# Mutating an antibody Fv against a YruB-family glutaredoxin-like protein

The target was a bacterial glutaredoxin-like protein of the YruB family: MKVTVYSTTTCPFCRMLRDYLYSKSIQYEDVLLEEHPDRVDEAVSNSAHMGVPVTVVINDDGSKQTVIGFNKEKLDQIFK

The starting antibody Fv had these chains: VH: QVQLVQSGAEVKKPGASVKVSCKAFGYTSTSYAIHWVRQAPGQGLEWVGWIYRGAPITRYAQKFQGRVTMTRDTSISTAYMELSRLRSDDTAVYYCARADVFPQEGLDSWGQGTMVTVSS VL: DIQMTQSPSSVSASVGDRVTIACQASQYVGYDLNWYQQRPGKAPQLLIYAASRLHSGVPSRFSGSGSGTDFTLTINSLQPEDFATYYCQQLLEPPYTFGGGTKLEIK

Computed backbone of the complex, before any changes:
């Protein structure tokens, strides 16, 4: 399982998501878009959504799941 | 300061197509989307879809799927919405509106609107 | 699709009054809720984003509150220029649906 998060430092839902992932001991790449403006197109392409946070999960079988915003119910389904 | 300027009013017959343009001025970032929102006379706002400026990504409301195409020409900072197989109930003012991806503060700039009238 | 229900559909009030407008989402939208003002014959303008944050240049008499499914726009000390129609919009997931609008009439 590979987890990538597209986020900003000032976004309240981004802080909630980081706290959630920490509480679940989930390893992830945190792509801070202030520091990586070249990856904004990637974030939009992965979600077809305008906003942060976006969580992209690539499972070991190659399947991909995307969670837009802080959606605890969807996150709980992925990270049981 | 960002401004969105739309093409002029259109009168069309049922079955025709219309293409509305939306040119952005004063914008320095390439990481924004143009949303299209319509308003029939005396009615509320209806979201049609959006197009991302930075990559060829679009989303359309399901009721317009198959009839709407959104494109952009980044060299002139212009987005387009084309609606085909027009019906009388497509008569509305069509707005373009801008939202940044980062930070997202909603639809913070709106065009003046383009009246599209569909009548026989 | 997430449906947005506004109430009331219209309200009549006097200058100086406090007015509240409700918006209810059919599904959880968290804080991804915006409010717009549309004056007659004009394009909508952003008032509130992220449920409670004032857009630049919006007077402090406007405030937004709520989260999840239930949201409120409040106008304290109503002014004559506040005569308009107000819309909520969810931005959690496409289609980014609007509420039906609330027309505010000044007595």
């Amino acid at each position: 399982m590979k987890v990538t998060v597209y986020s900003t430092t000032t976004c309240p839902f981004c802080r909630m998501l980081r706290d959630y992932l920490y509480s679940k001991s989930i390893q992830y790449e945190d792509v801070l878009l202030e520091e990586h403006p070249d990856r904004v197109d990637e974030a939009v392409s992965n979600s077809a959504h305008m906003g942060v946070p976006v969580t992209v999960v690539i499972n070991d079988d190659g399947s991909k799941q995307t969670v837009i915003g802080f959606n605890k119910e969807k996150l709980d389904q992925i990270f049981k | 300061q960002v401004q969105l300027v739309q093409s002029g009013a259109e009168v069309k017959k049922p079955g025709a197509s219309v293409k509305v343009s939306c040119k952005a001025f004063g914008y320095t970032s390439t990481s924004y989307a143009i949303h299209w929102v319509r308003q029939a006379p005396g009615q509320g706002l209806e979201w049609v879809g959006w197009i991302y400026r930075g990559a060829p990504i679009t989303r359309y409301a399901q009721k317009f799927q198959g009839r709407v195409t959104m494109t952009r020409d980044t060299s002139i900072s212009t987005a387009y919405m084309e609606l085909s197989r027009l019906r009388s109930d497509d008569t509305a003012v069509y707005y373009c509106a801008r939202a940044d991806v980062f930070p997202q503060e909603g639809l913070d700039s709106w065009g003046q609107g383009t009246m599209v009238t569909v009548s026989s | 699709d997430i449906q947005m229900t506004q109430s009331p559909s219209s309200v009549s009030a006097s200058v100086g009054d406090r007015v509240t407008i409700a918006c209810q989402a059919s599904q959880y939208v968290g804080y991804d809720l915006n409010w717009y003002q549309q004056r007659p014959g004009k394009a909508p303008q952003l008032l509130i984003y992220a449920a409670s944050r004032l857009h630049s240049g919006v007077p402090s008499r406007f405030s937004g509150s709520g989260s999840g499914t239930d949201f409120t726009l409040t106008i304290n000390s109503l002014q004559p220029e506040d005569f308009a129609t107000y819309y909520c919009q969810q931005l959690l997931e496409p289609p980014y649906t609007f509420g039906g609008g609330t027309k505010l009439e000044i007595k």

The heavy chain covered a helical patch of the target at Val40, Asp41, Val44 and Ser45, along with the following loop from Ala48 to Gly51. The light chain reached the target's Pro12, Phe13 and His49. Antibody residues are labelled heavy or light, and numbering runs sequentially along each chain rather than by an antibody scheme. All structures and binding outcomes here were computed, and none came from an experiment.

## Step 1: light Tyr31→Ser

Light Tyr31, in CDR-L1, rested against the target's Phe13. With serine in its place, predicted binding was unchanged, and the starting design stayed.

The serine made no lasting contact with the target. Two aromatic rings side by side can look important, but this pairing apparently contributed little.

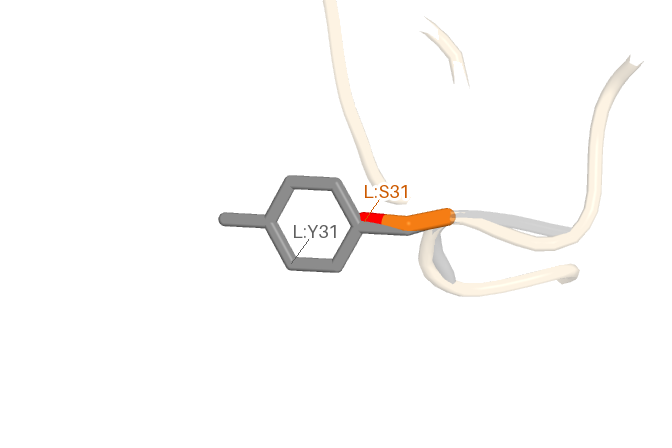
Light Tyr31→Ser, with the old side chain gray and the new one orange; target residues, blue in these close-ups, are too distant to appear here. In every panel, a dashed line is a polar contact in that particular model; the text goes by what most predictions agree on, which may be fewer bonds.

## Step 2: light Arg53→Asn

This mutation shortened a CDR-L2 arginine that lay against the target's Pro12. It had no appreciable predicted effect and was not kept.

Asparagine lost the contact, which suggests that neither the reach nor the charge of light Arg53 mattered much in this design.

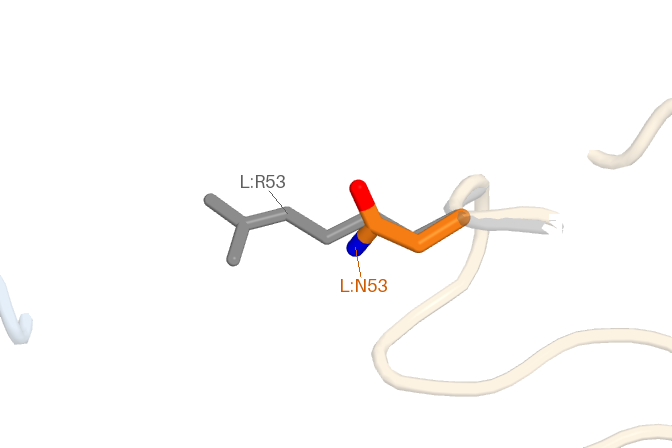
Light Arg53→Asn, with no target residue near enough to be drawn.

## Step 3: heavy Tyr52→Asn and light Gly30→Asp

Heavy Tyr52, in CDR-H2, hydrogen-bonded to the target's Asp41 and pressed against Asp41, Val44 and Met50, whereas light Gly30, in CDR-L1, only grazed Phe13. Changing them to asparagine and aspartate was predicted to diminish binding, and both mutations were dropped.

The variant could not be placed reliably on the target. Losing the well-connected tyrosine was the likelier cause, although this step could not separate the two changes.

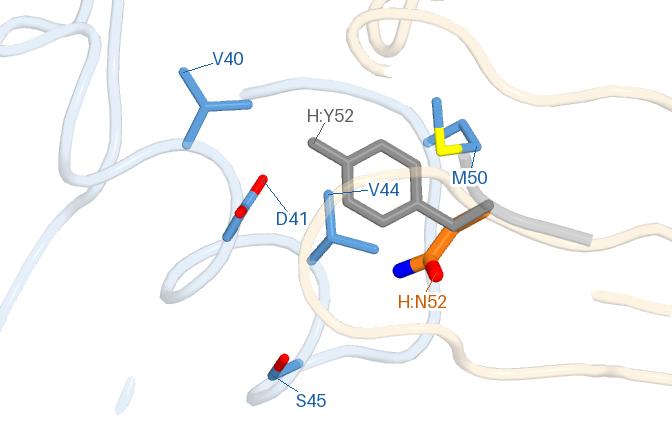
Heavy Tyr52→Asn overlaid on the earlier pose, with target Val40, Asp41, Val44, Ser45 and Met50.

## Step 4: heavy Ile57→Gln

Glutamine replaced a CDR-H2 isoleucine that leaned on the target's Ser45 and Ala48. The modelled interaction got weaker, so isoleucine stayed.

There was no dependable pose from which to read new contacts. A compact, nonpolar side chain plausibly fitted these small target residues better than a flexible amide, which is costly to pull out of water.

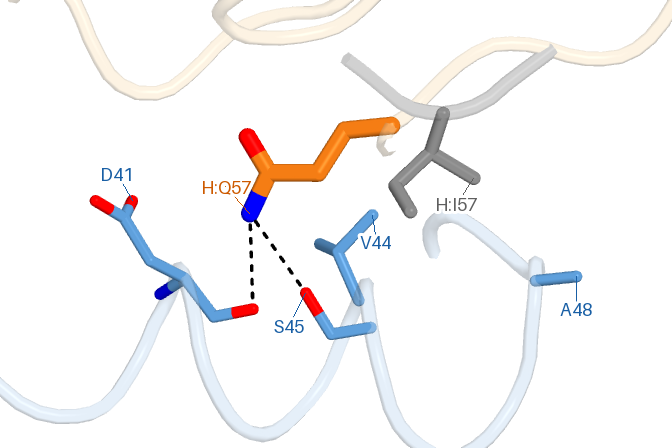
Heavy Ile57→Gln beside target Asp41, Val44, Ser45 and Ala48.

## Step 5: heavy Tyr52→Asp and light Gly30→Phe

Here aspartate replaced the heavy tyrosine that touched the target's Asp41, Val44 and Met50, and phenylalanine replaced the light glycine near Phe13. Predicted binding was reduced, and the pair was set aside.

The binding geometry was left uncertain. Aspartate would remove the ring and bring a negative charge close to the target's Asp41, but the light-chain mutation may also have contributed.

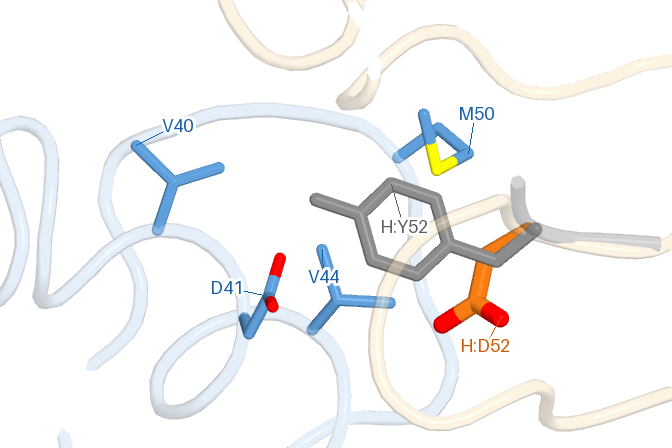
Heavy Tyr52→Asp overlaid on the earlier pose, with target Val40, Asp41, Val44 and Met50.

## Step 6: heavy Tyr52→Lys

Heavy Tyr52 was next changed alone, putting lysine where the tyrosine had hydrogen-bonded to the target's Asp41. The predicted effect was negative, and tyrosine was retained.

No convincing pose emerged. Lysine could in principle pair with aspartate, but an opposite charge seemed a poor substitute for a rigid ring that also covered the target's Val44 and Met50.

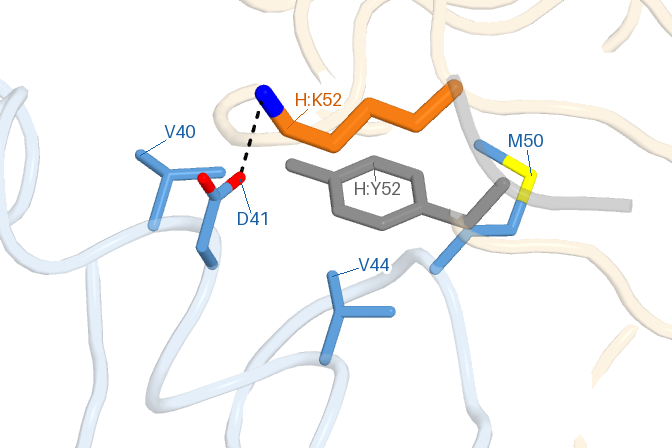
Heavy Tyr52→Lys among target Val40, Asp41, Val44 and Met50.

## Step 7: heavy Ser31→Phe

Heavy Ser31, in CDR-H1, only just reached the target's Val40. Phenylalanine there was predicted to boost binding, and this variant became the best design so far.

The ring settled against the target's Pro37 and Val40. Both are nonpolar, so the gain probably came from burying surface that the small serine had left uncovered.

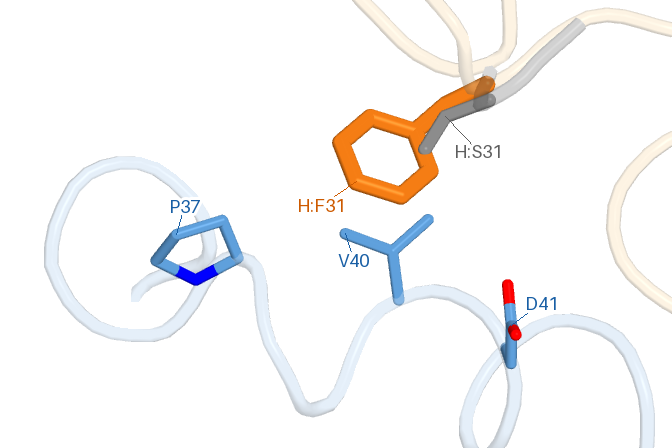
Heavy Ser31→Phe with target Pro37, Val40 and Asp41.

## Step 8: heavy Gln104→Asn

In the best design so far, heavy Gln104 of CDR-H3 lay against the target's Gly51 and hydrogen-bonded to the backbone of Val52. Shortening it to asparagine left predicted binding about the same, and glutamine stayed.

Asparagine merely brushed the target's Met50, Gly51 and Val52. The lost hydrogen bond may have been worth little because water can satisfy the same groups.

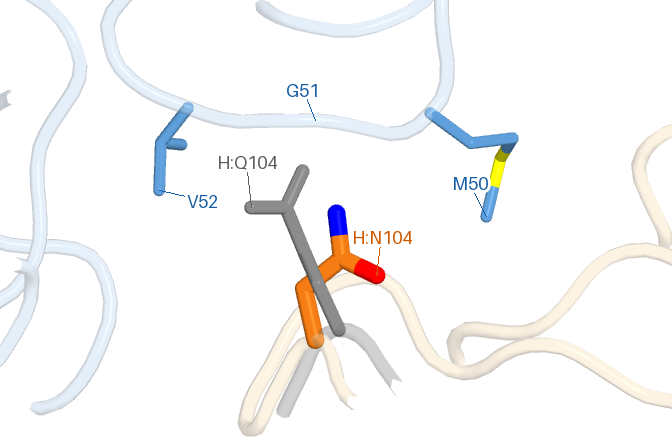
Heavy Gln104→Asn next to target Met50, Gly51 and Val52.

## Step 9: heavy Tyr52→Phe

This mutation kept the ring that met the target's Val44 and Met50 and removed only the hydroxyl that bonded to Asp41. Predicted binding was weaker, so it was rejected.

The variant had no trustworthy pose. Because the chemical change was so small, the result pointed to the hydroxyl, and presumably its bond to Asp41, as important. All four replacements of heavy Tyr52 had lacked that group.

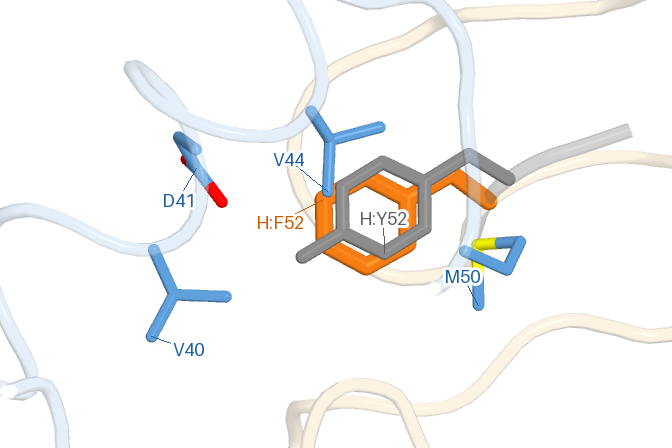
Heavy Tyr52→Phe with target Val40, Asp41, Val44 and Met50.

## Step 10: light Gly30→Trp

Light Gly30 had no persistent target contact at this stage. When it became tryptophan, the modelled interaction was neither stronger nor weaker, and glycine was kept.

The indole touched the target's Pro12, Phe13 and Met16, while light Leu92 lost its contact with Ile68. The gain and loss may have cancelled, or the surface around Phe13 may have offered little, as step 1 suggested.

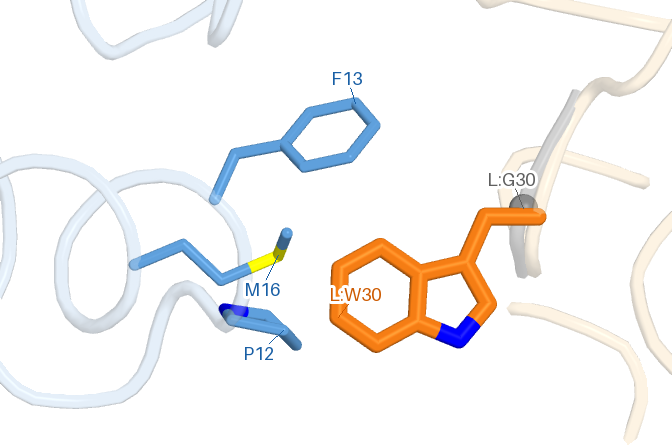
Light Gly30→Trp with target Pro12, Phe13 and Met16.

## Step 11: heavy Phe31→His

Histidine replaced the recently added phenylalanine over the target's Pro37 and Val40. Predicted binding held level, and phenylalanine remained.

Histidine covered the same two residues, so a flat ring seemed to matter more than strong hydrophobicity. Elsewhere, heavy Gln104 moved its hydrogen bond from the backbone of the target's Val52 to that of Met50, light Tyr96 also bonded to the Met50 backbone, and light Leu92 came away from Ile68.

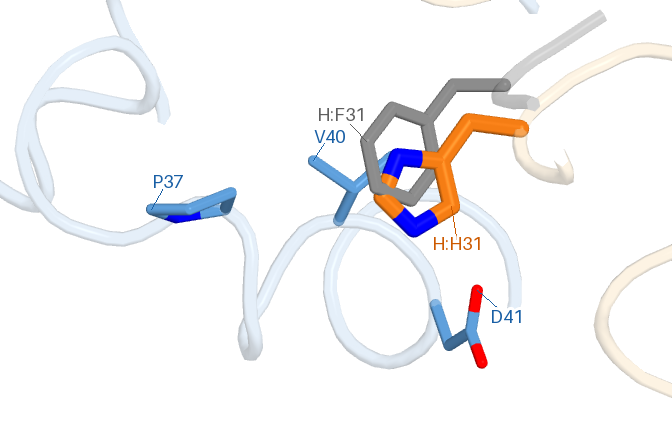
Heavy Phe31→His beside target Pro37, Val40 and Asp41.

## Step 12: heavy Phe102→Leu and light Pro94→Leu

Heavy Phe102, in CDR-H3, contacted the target's Thr8, Leu33 and Val40, and light Pro94, in CDR-L3, skimmed Ala48. With both changed to leucine, predicted binding was improved, and both were carried forward.

Heavy Leu102 sat against the target's Leu33 and Glu34, while light Leu94 had no stable contact. Heavy Gln104 gained a hydrogen bond to the backbone of the target's Met50 and light Arg53 gained one to that of Thr10, although heavy Trp50 lost touch with His49. The loops may have settled more comfortably, but neither mutation could be credited alone.

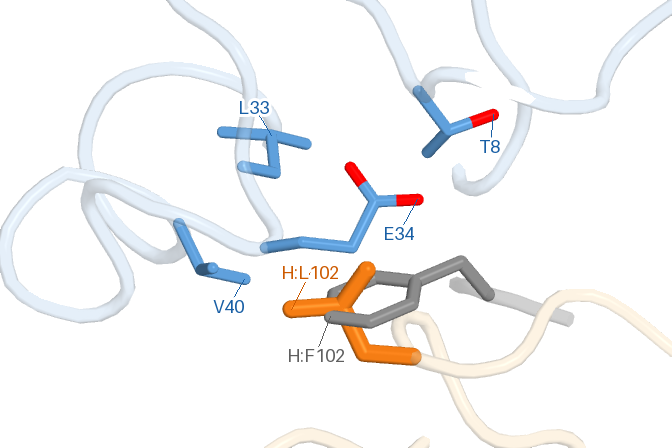
Heavy Phe102→Leu with target Thr8, Leu33, Glu34 and Val40.

## Step 13: heavy Gly54→Ile

Isoleucine replaced a CDR-H2 glycine that made only glancing contact with the target's Asp41. The modelled interaction got much weaker, and the mutation was discarded.

No reliable complex was available to explain the loss. Glycine allows backbone angles that a branched residue resists, so isoleucine may have distorted the loop carrying heavy Tyr52 and Ile57, or simply crowded the target's helix.

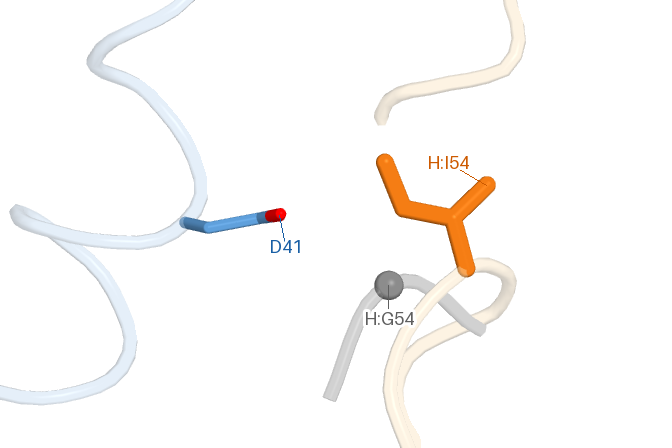
Heavy Gly54→Ile near target Asp41.

## Step 14: light Asp32→Tyr

Light Asp32, in CDR-L1, lay at the very edge of contact with the target's Phe13. The predicted effect of tyrosine was neutral, so aspartate stayed.

Tyrosine hydrogen-bonded to the backbones of the target's Val52 and Gly69 and rested on Gly69, while the backbone of light Leu91 gained a bond to His49. These added contacts did not explain the flat outcome.

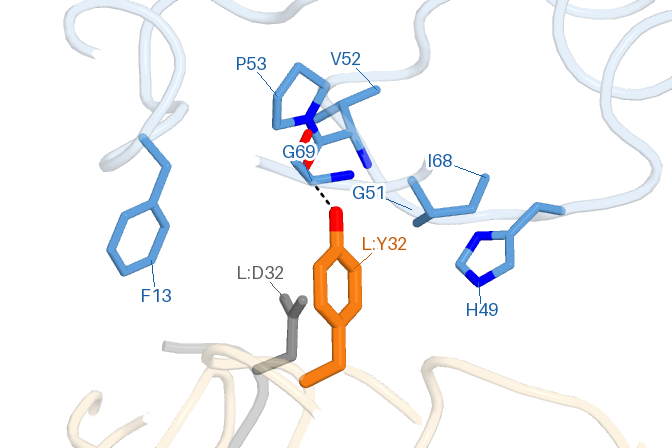
Light Asp32→Tyr with target residues including Phe13, His49, Val52 and Gly69.

## Step 15: heavy Ile57→Asn

By now heavy Ile57 touched the target's Val44, Ser45 and Ala48. Asparagine was predicted to diminish binding and was not adopted.

It exchanged that packing for a hydrogen bond to Ser45. Heavy Arg53 gained a salt bridge with the target's Asp41 and heavy Leu102 reached Thr8, while light Arg53 lost its bond to Thr10. Together with step 4, this suggested that nonpolar coverage at heavy position 57 was worth more than an amide could offer.

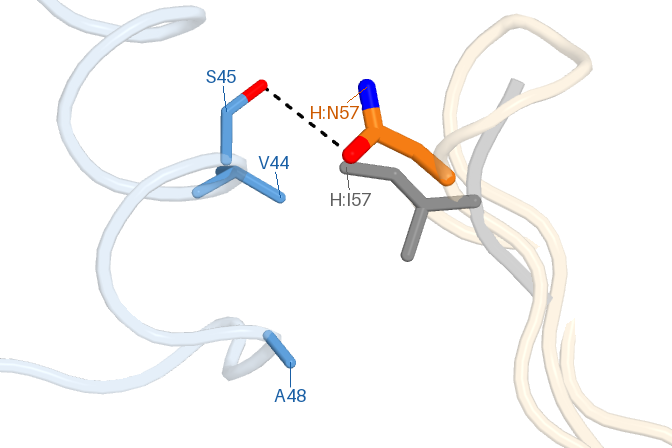
Heavy Ile57→Asn with target Val44, Ser45 and Ala48.

## Step 16: heavy Asp100→Ser

Heavy Asp100, in CDR-H3, scarcely met the target's Met50. With serine there, predicted binding was far weaker, and aspartate was retained.

The variant could not be positioned with confidence, and so faint a contact did not account for the loss. The aspartate may have supported the shape of CDR-H3 through interactions within the antibody.

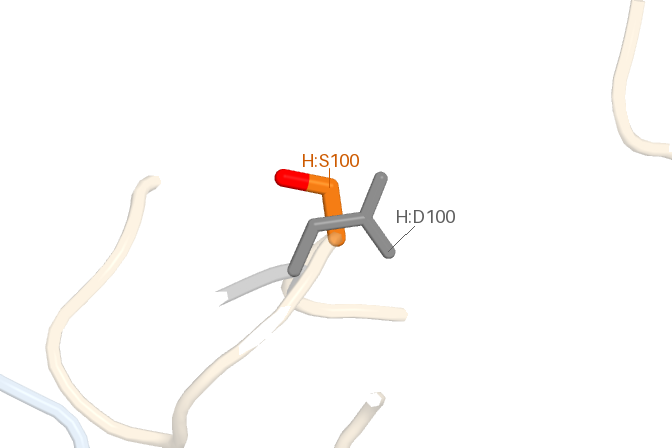
Heavy Asp100→Ser overlaid on the earlier pose, with no target residue close enough to show.

## Step 17: heavy Ala99→Gln

Glutamine replaced a CDR-H3 alanine that had only marginal contact with the target's Met50. Predicted binding was greatly improved, and the mutation was kept.

The longer side chain lay against Met50, joining heavy Ala33, Trp50, Tyr52 and Val101 around it. It showed no hydrogen bond to the target, so filling space beside the methionine was a plausible reason, though support for the loop may also have helped.

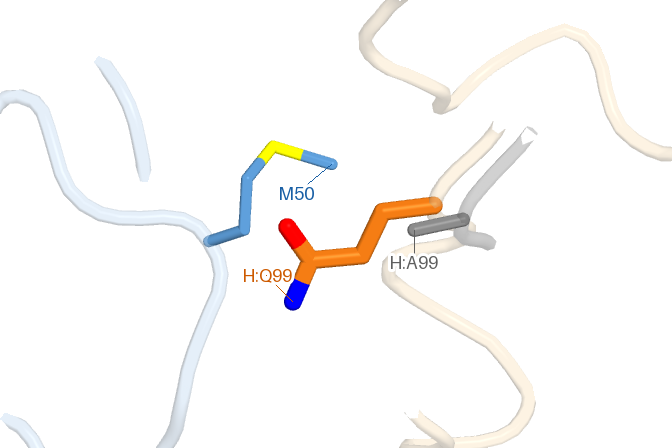
Heavy Ala99→Gln beside target Met50.

## The final design and what the target wants

The best design overall carried heavy Ser31→Phe, Ala99→Gln and Phe102→Leu, plus light Pro94→Leu. Its predicted binding was far stronger than that of the start, with moderate confidence in the modelled interface.

Its sequences were: VH: QVQLVQSGAEVKKPGASVKVSCKAFGYTSTFYAIHWVRQAPGQGLEWVGWIYRGAPITRYAQKFQGRVTMTRDTSISTAYMELSRLRSDDTAVYYCARQDVLPQEGLDSWGQGTMVTVSS VL: DIQMTQSPSSVSASVGDRVTIACQASQYVGYDLNWYQQRPGKAPQLLIYAASRLHSGVPSRFSGSGSGTDFTLTINSLQPEDFATYYCQQLLELPYTFGGGTKLEIK

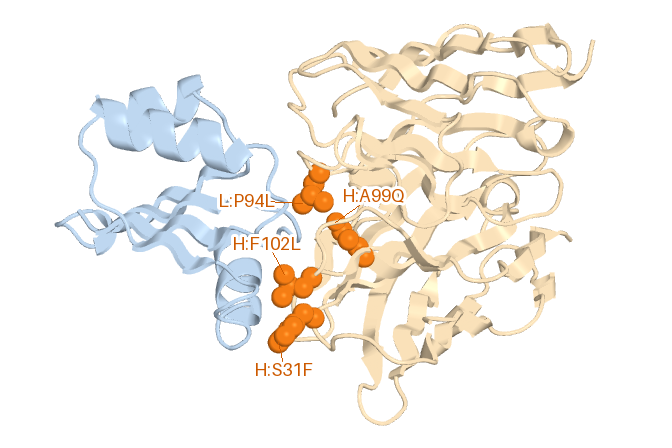
The final complex, with the target pale blue, the antibody pale orange and the side chains that differ from the start as orange spheres.

The predictions favored a heavy chain that enclosed the target's Met50 and covered the neighbouring helix. That meant glutamine rather than alanine at heavy 99, tyrosine with its hydroxyl at heavy 52 for Asp41, nonpolar isoleucine at heavy 57 over Val44, Ser45 and Ala48, and a ring, either phenylalanine or histidine, at heavy 31 over Pro37 and Val40. The leucines at heavy 102 and light 94 were supported only as a pair.

The changes to avoid were replacing heavy Tyr52, putting an amide at heavy 57 and, above all, adding branched bulk at heavy Gly54 or trading heavy Asp100 for serine, even though those last two residues hardly touched the target. Single mutations on the light chain near the target's Pro12 and Phe13 left predicted binding unchanged, whether they added contacts or removed them.